# Reshaping a nanobody against a rhodanese-like protein

The starting design is a 114-residue nanobody that lays all three CDRs across helices and loops of its target, a rhodanese-like domain-containing protein from Bacillota. Every structure and effect on binding here is a computational prediction, not a measurement.

Target sequence: MKELETIAFREIEKYKNDRNCIIIDLRSGEQFREGHVDGAWNIPYEYLEEARSMLPRQKLLLLYCERGGTAMLAGKELMEKGYRVKAAVGGFEH

Starting design: QVQLVESGGGLVQAEGSLRLSCLVSGDTSLVFLMGWYRQAPGKQREFVARINIFDITDYADSVRGRFTISKDNSKKTLYLQMGSLQPEDTAVYYCRLISGGAYWGQGTQVTVSS

Backbone model:
Amino acid sequence: MKELETIAFREIEKYKNDRNCIIIDLRSGEQFREGHVDGAWNIPYEYLEEARSMLPRQKLLLLYCERGGTAMLAGKELMEKGYRVKAAVGGFEH
Amino acid sequence: QVQLVESGGGLVQAEGSLRLSCLVSGDTSLVFLMGWYRQAPGKQREFVARINIFDITDYADSVRGRFTISKDNSKKTLYLQMGSLQPEDTAVYYCRLISGGAYWGQGTQVTVSS
Repeated sequence: MKELETIAFREIEKYKNDRNCIIIDLRSGEQFREGHVDGAWNIPYEYLEEARSMLPRQKLLLLYCERGGTAMLAGKELMEKGYRVKAAVGGFEH
Repeated sequence: QVQLVESGGGLVQAEGSLRLSCLVSGDTSLVFLMGWYRQAPGKQREFVARINIFDITDYADSVRGRFTISKDNSKKTLYLQMGSLQPEDTAVYYCRLISGGAYWGQGTQVTVSS
């Protein structure tokens, strides 16, 4: 089985203009409006399964949340469905 | 924070066409996914069409080839062009948006008469 790759949260912002990457903020809309990684798309985890088939398979999905737990869970689910993904260690809270 | 207002519904004869619009207002700068759903009387709400930020589209099999979803980012408007309408397309059509949350419009009635 593939092992979920990780990325330090502070490194995610470096990819905000990378056309091969999509940064996904898994936090609530309220948390996103209070502050977020520039360039991130806000798809709260509870809606991720609904949105999943519309995520690009050819791009790297960089996931973050508040502290890393949800990003790891979401990352495993997406990897099992064949998406290219890295989950952030840490999160926007830090 | 986000409001969705549908319009363009009405009564139309079978084989006719309608164009639905959904005006999006509020904080929508990073909208990922937008779509149309419908609910006929006595049935569950069902997926019709959706479009993502890259203009990749998806359609329910029952409408593929007859309906076209599109968007105009400058007008903050989502469209559903419905052609070759049949009585079974009769339903309330709802706009849905996923952006920081999931939002529904109030719906617009489409009635297709034979």

Numbering runs sequentially along each chain, without an antibody scheme. In CDR1, binder Phe32 sits among the target's Trp41, Ile43, Ala51, Met54 and Leu55. CDR2 gathers around target Met54, while binder Phe54 reaches the target's Ile22, Trp41, Pro56 and Lys59. In CDR3, Arg96 forms a salt bridge with target Glu50, and Gly100 hydrogen-bonds, backbone to backbone, with target Gly29 and Asn42. Each swap is made in the binder, on the best design so far, called the parent.

## 1. Ser29Tyr and Gly100Ser

If Ser29Tyr with Gly100Ser is tested, it should come out about level with the parent. Ser29 has no lasting contact, whereas the tyrosine lies against target Phe32 and His36. Ser100 touches target Asn42 but gives up both of glycine's backbone hydrogen bonds. A gain and a loss may be cancelling, and neither swap is kept.

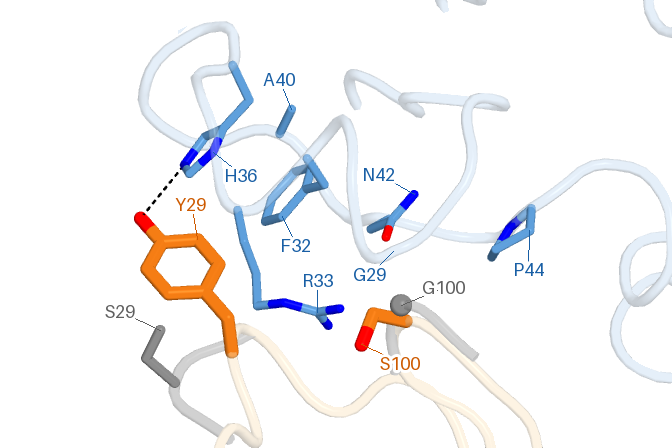
Ser29Tyr and Gly100Ser, with old side chains gray, new ones orange, and target residues including Gly29, Phe32, His36 and Asn42 blue. Throughout, dashed lines are the polar contacts of just the one model drawn; the discussion ignores those that don't recur across predictions.

## 2. Asn52Asp

The Asn52Asp variant is predicted to lose a great deal of affinity. Asn52 rests on target Met54 and hydrogen-bonds to its backbone; with aspartate, the binder cannot be placed reliably. The two side chains are similar in shape, so the likely trouble is trading an amide donor for a charged group that only accepts hydrogen bonds.

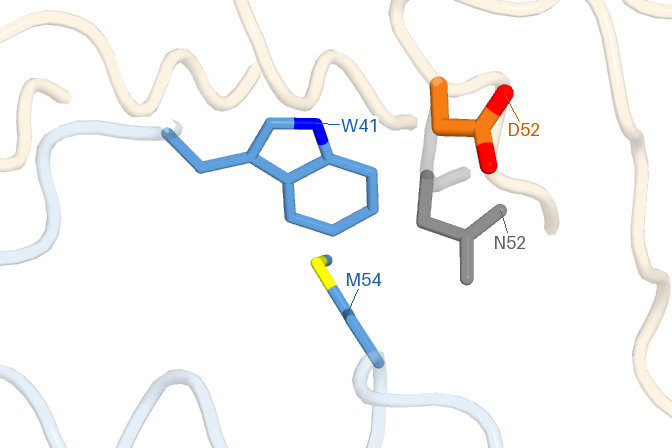
Asn52Asp beside target Trp41 and Met54.

## 3. Ile98Lys

Ile98Lys strongly destabilizes the modelled complex. The CDR3 isoleucine lies against target Tyr47 and Glu50, and the lysine design has no dependable pose. A nearby glutamate might seem inviting, but partly burying an amine probably costs more than any pairing returns.

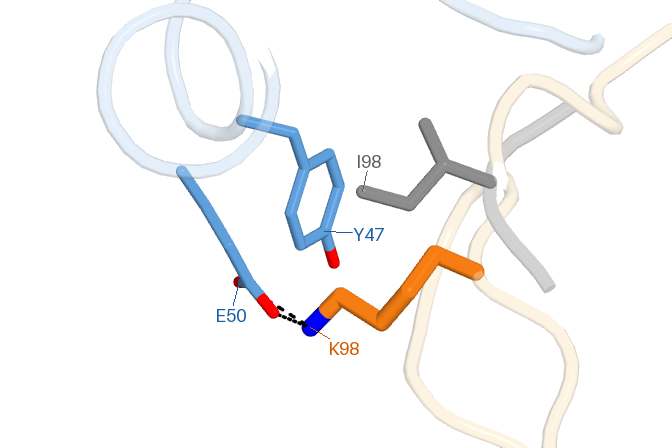
Ile98Lys with target Tyr47 and Glu50.

## 4. Leu33Arg, Ser99Val and Gly100Asp

Together, Leu33Arg, Ser99Val and Gly100Asp give a large predicted affinity loss. In the parent, Leu33 covers target Ala51 and Met54, Ser99 grazes target Asn42, and Gly100 supplies its backbone bonds. No convincing arrangement emerges for the variant. Charge on a hydrophobic patch and loss of glycine are both plausible causes.

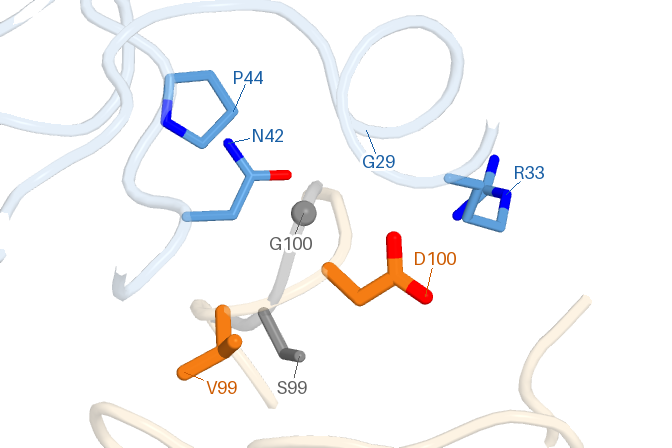
Gly100Asp and Ser99Val laid onto the parent's pose, near target Gly29, Arg33, Asn42 and Pro44.

## 5. Asp58Tyr and Gly100Ala

With Asp58Tyr and Gly100Ala, predicted binding suffers badly. Asp58 touches target Met54 in the parent, but the new contacts are uncertain. The ring could crowd CDR2, or even a methyl at position 100 could obstruct the close approach of the two backbones.

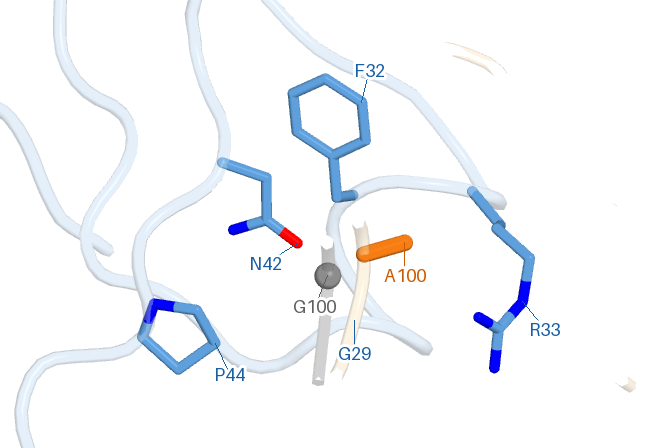
Gly100Ala among target Gly29, Phe32, Arg33, Asn42 and Pro44.

## 6. Ser99Arg and Ala102Val

Computed binding strength for Ser99Arg with Ala102Val seems lower than for the parent. The small original residues skim target Asn42 and rest on target Tyr47, respectively. Both swaps add bulk to CDR3, which may fit poorly, though the variant's placement is too uncertain to show it.

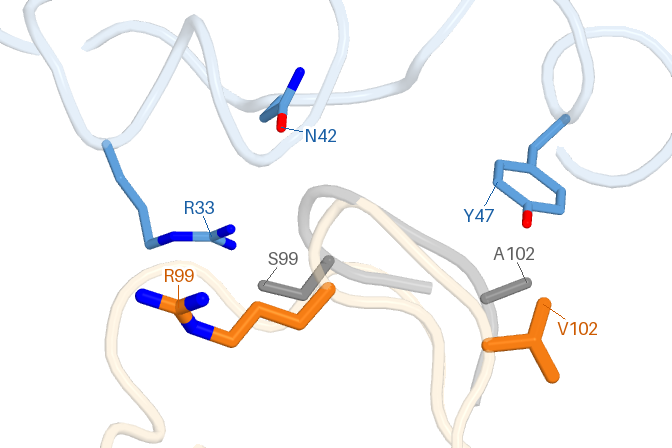
Ser99Arg and Ala102Val near target Arg33, Asn42 and Tyr47.

## 7. Arg96Tyr and Ala102Pro

A design carrying Arg96Tyr and Ala102Pro is expected to fall behind the parent. Tyrosine cannot reproduce the salt bridge to target Glu50, and proline restricts the backbone where alanine meets target Tyr47. Either could account for the decline, and there is no trustworthy pose to decide between them.

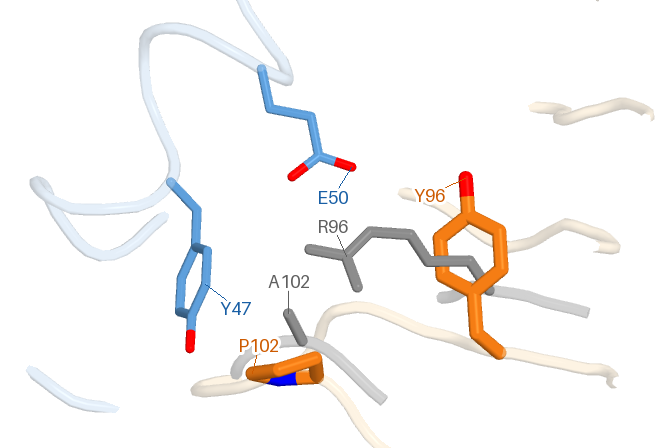
Arg96Tyr and Ala102Pro with target Tyr47 and Glu50.

## 8. Arg50Val, Ile56Val and Ile98Val

The Arg50Val, Ile56Val and Ile98Val variant loses predicted affinity. Arg50 leans on target Met54 and hydrogen-bonds to the target's Ser53 and Glu50 backbone. Ile56 brushes that same methionine, while Ile98 meets target Tyr47 and Glu50. Shortening all three may leave the interface underfilled, although the new geometry is unresolved.

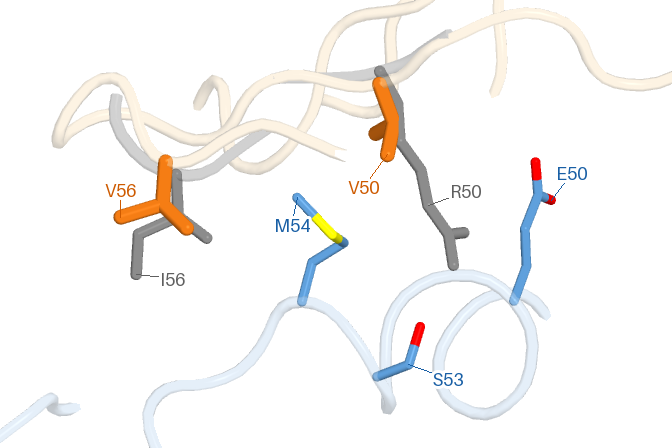
Arg50Val and Ile56Val laid onto the parent's pose, beside target Glu50, Ser53 and Met54.

## 9. Phe32Leu

Phe32Leu is predicted to destabilize the complex severely. The binder's ring occupies the hydrophobic patch around target Trp41 and Ile43, and with leucine no clear binding mode remains. Since leucine is also greasy, the ring's size or flat face probably matters. The starting design is still the parent.

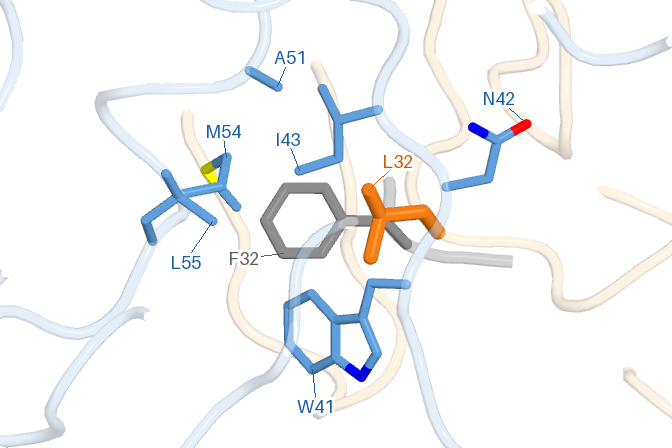
Binder Phe32Leu among target Trp41, Ile43, Ala51, Met54 and Leu55.

## 10. Arg50Trp, Ile56Met and Thr57Ile

Combining Arg50Trp, Ile56Met and Thr57Ile gives a large predicted affinity gain. Trp50 trades arginine's hydrogen bonds for packing against target Glu50 and Met54. Met56 settles on target Met54 and Pro56, where isoleucine hardly made contact, and position 57 stays marginal.

Better nonpolar coverage of the target's methionine is a reasonable explanation, though no single swap can claim it. The gain comes despite binder Phe32 leaving target Ala51 and Met54, and binder Phe54 leaving target Trp41. This design becomes the parent.

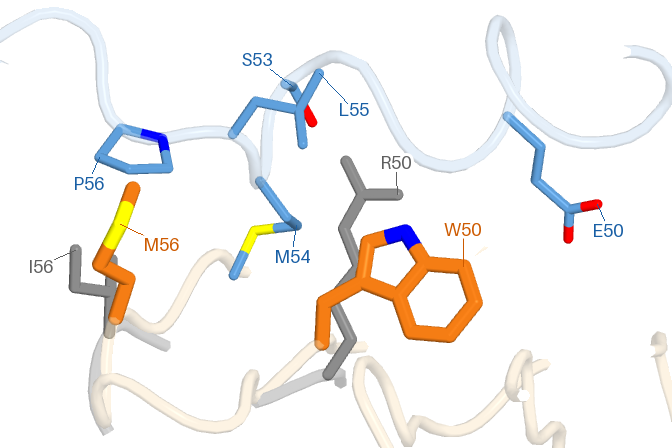
Arg50Trp and Ile56Met with target Glu50, Ser53, Met54 and Pro56.

## 11. Ile57Trp

With Ile57Trp, modelled binding suffers greatly. Ile57 only grazes target Met54, and the tryptophan design has no reliable placement. So slight a contact does not explain so large a loss.

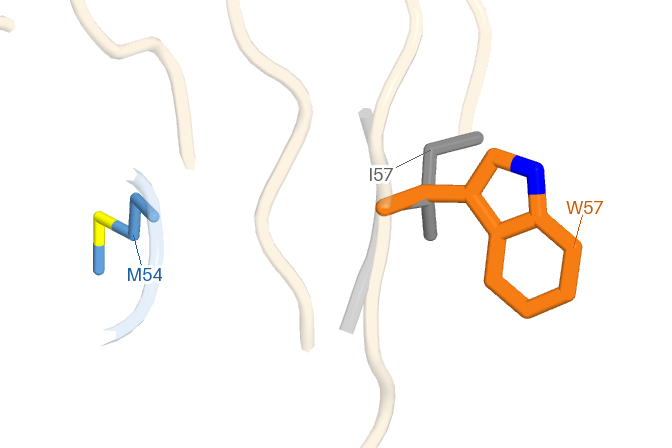
Ile57Trp beside target Met54.

## 12. Leu33Ile and Gly100Ser

Predicted binding for Leu33Ile with Gly100Ser looks far weaker than for the parent. Ile33 retains leucine's contacts with target Ala51 and Met54. Ser100 touches target Phe32 but loses the backbone bonds to target Gly29 and Asn42, making it the likelier culprit.

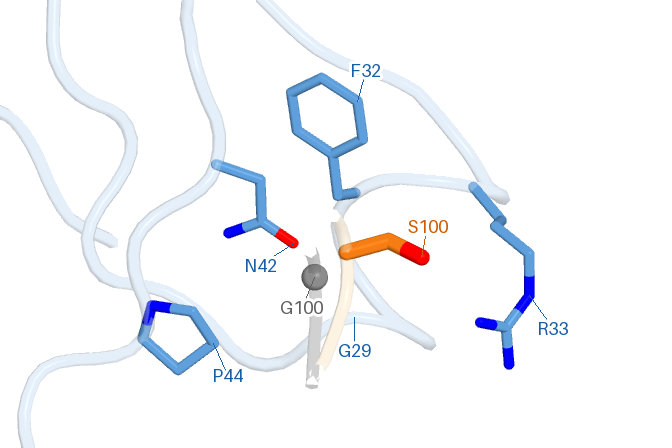
Gly100Ser near target Gly29, Phe32, Arg33 and Asn42.

## 13. Ile51Phe, Gly100Gln and Ala102Leu

If Ile51Phe, Gly100Gln and Ala102Leu are tested together, they should come out far behind the parent. Ile51 scarcely reaches target Met54, whereas Gly100 bonds to the target backbone and Ala102 sits on target Tyr47. The variant cannot be positioned with confidence, but crowding in CDR3 would fit the other designs that replace this glycine.

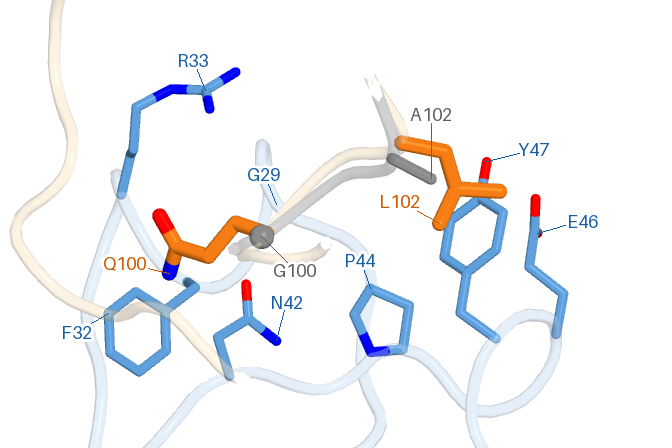
Gly100Gln and Ala102Leu laid onto the parent's pose, near target Gly29, Asn42, Glu46 and Tyr47.

## 14. Leu33Ile and Ile57Thr

The Leu33Ile and Ile57Thr variant gains predicted affinity. Ile33 now leaves target Ala51 for Trp41 and Ile43 while holding Met54, and the restored Thr57 remains peripheral. Binder Tyr37 meets target Glu50, Trp50 bonds to that glutamate's backbone, and binder Phe54 regains target Trp41. In exchange, binder Leu30 loses target Trp41, and binder Phe32 loses target Ile43 and Leu55.

The interface appears to resettle, and both swaps carry forward. Isoleucine is evidently acceptable at 33, which casts further suspicion on Gly100Ser in design 12.

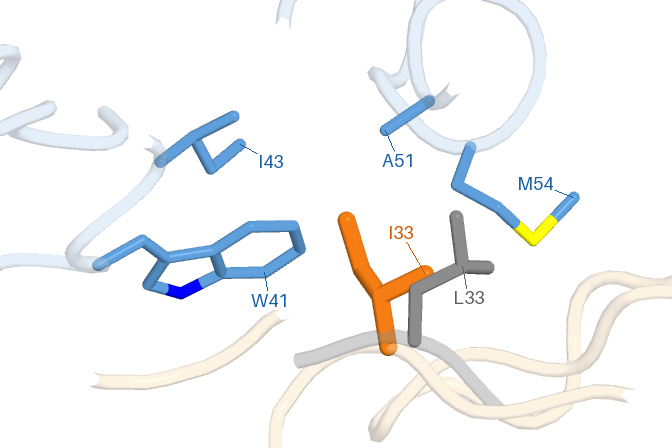
Leu33Ile among target Trp41, Ile43, Ala51 and Met54.

## 15. Ser29Tyr

Ser29Tyr on its own stabilizes the predicted complex. Where serine has no steady partner, tyrosine lies against target Phe32 and His36, and binder Phe32 picks up target Ala40. The added ring packing apparently outweighs Ile98 slipping off target Tyr47 and Glu50 and Gly100 losing its bond to target Asn42. This suggests that Gly100Ser masked a benefit in design 1. Tyr29 joins the parent.

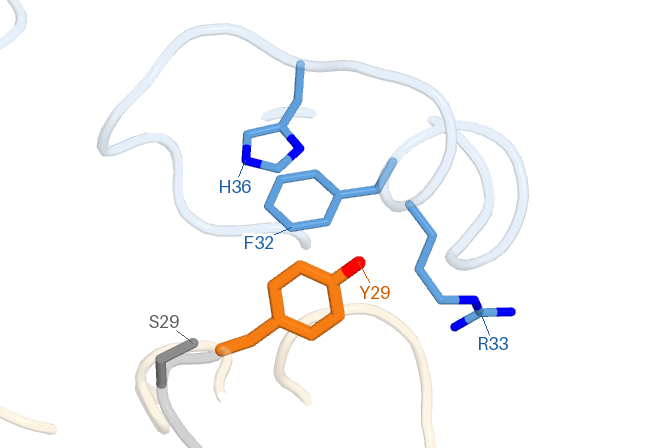
Ser29Tyr with target Phe32, Arg33 and His36.

## 16. Val31Asn

Val31Asn gives roughly equal predicted affinity. Valine makes no persistent contact, while asparagine rests on target Trp41 and hydrogen-bonds to it and to the backbone of target Gly39. Binder Phe32 loses target Ala40. The new bonds may only repay the cost of stripping water from the amide, and Val31 stays.

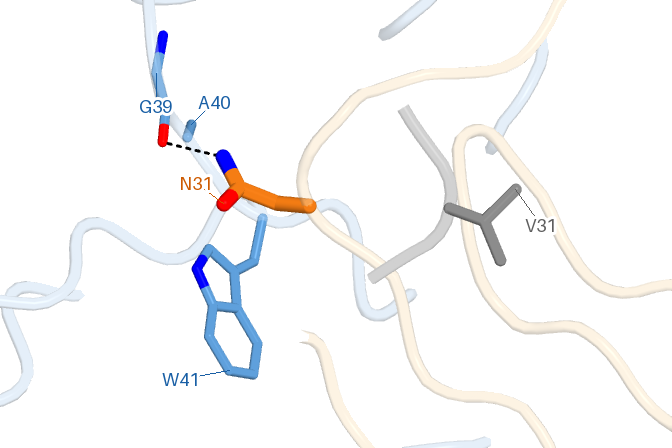
Val31Asn near target Gly39, Ala40 and Trp41, with the parent laid onto the new pose.

## 17. Met56Lys

With Met56Lys, predicted binding suffers. Lysine still touches target Met54 and adds a hydrogen bond to the backbone of target Ser53, but gives up target Pro56. An uncharged chain spanning both nonpolar residues seems worth more than that bond, and Met56 remains.

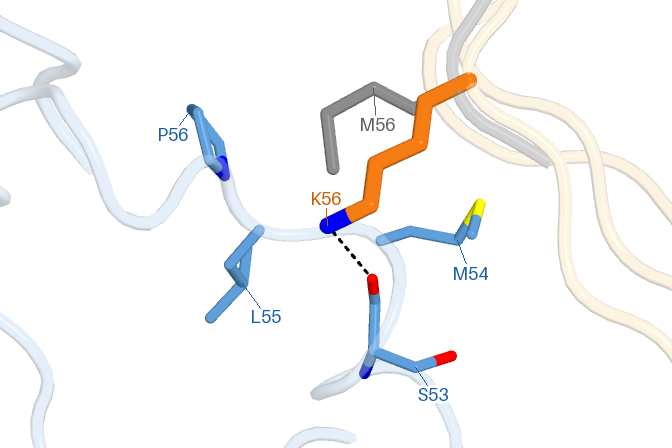
Met56Lys beside target Ser53, Met54, Leu55 and Pro56.

## 18. Trp50Leu

Computed binding strength for Trp50Leu seems higher than for the parent. Leucine keeps target Met54 while releasing the packing and backbone bond at target Glu50. Binder Leu30 gains target Phe32, and Ile98 shifts from target Ile43 to Glu50 and Ala51, although Gly100 and Gly101 lose backbone bonds to target Arg33 and Asn42, respectively. A medium-sized hydrophobe may cover the methionine while letting its neighbours seat better. Leu50 is kept.

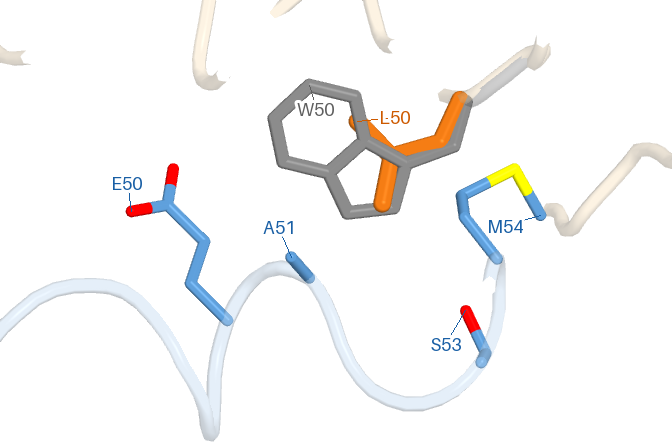
Trp50Leu with target Glu50, Ala51, Ser53 and Met54.

## 19. Ile51Trp

Ile51Trp is expected to come out about level with the parent. Both side chains make only glancing contact with target Met54, so the larger ring seems to add nothing to the interface. Ile51 stays.

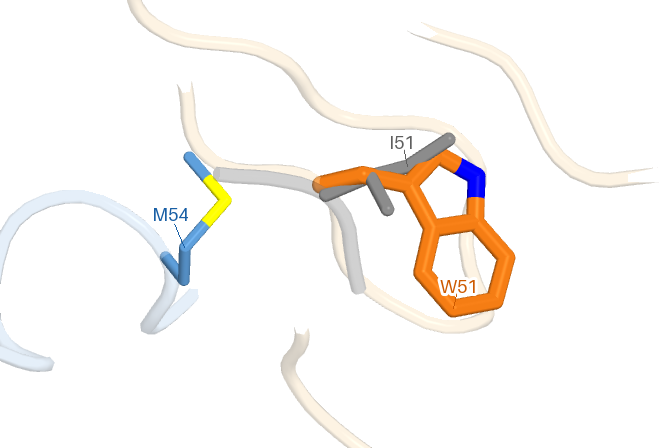
Ile51Trp beside target Met54.

## The best design and what the target wants

Design 18 is the best overall, with a confidently modelled interface and far better predicted binding than the start. It carries Ser29Tyr, Leu33Ile, Arg50Leu and Ile56Met.

Final design: QVQLVESGGGLVQAEGSLRLSCLVSGDTYLVFIMGWYRQAPGKQREFVALINIFDMTDYADSVRGRFTISKDNSKKTLYLQMGSLQPEDTAVYYCRLISGGAYWGQGTQVTVSS

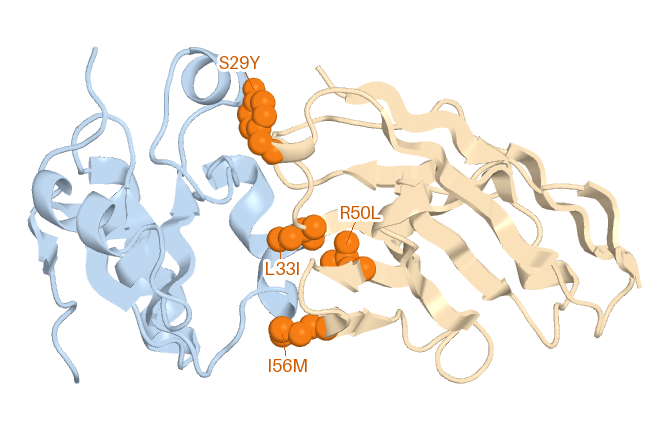
The final complex, with the target pale blue, the binder pale orange and side chains that differ from the start as orange spheres.

The predictions favor nonpolar coverage of target Met54, supplied by binder Ile33, Leu50 and Met56, with the neutral amide of Asn52 bonding to its backbone. Target Trp41 is the other hub, contacted by binder Phe32, Ile33, Ile53 and Phe54. An aromatic ring is preferred over leucine at binder position 32, and a tyrosine at 29 extends the interface over target Phe32 and His36.

In CDR3, they favor keeping a hydrophobic Ile98 and a glycine at 100, whose backbone bonds to target Asn42 in the final model. Binder Arg96 retains its salt bridge to target Glu50, which also takes a hydrogen bond from framework Tyr37, though neither contribution is tested alone.

The clearest things to avoid are aspartate at binder position 52, lysine at 56 or 98, and tryptophan at 57. Enlarging positions 99, 100 or 102 also looks unfavorable, on the weaker evidence of combined swaps. Extra hydrogen bonds do not by themselves improve predicted binding here; the gains come with well-fitted hydrophobic and aromatic side chains around the polar contacts that the binder keeps.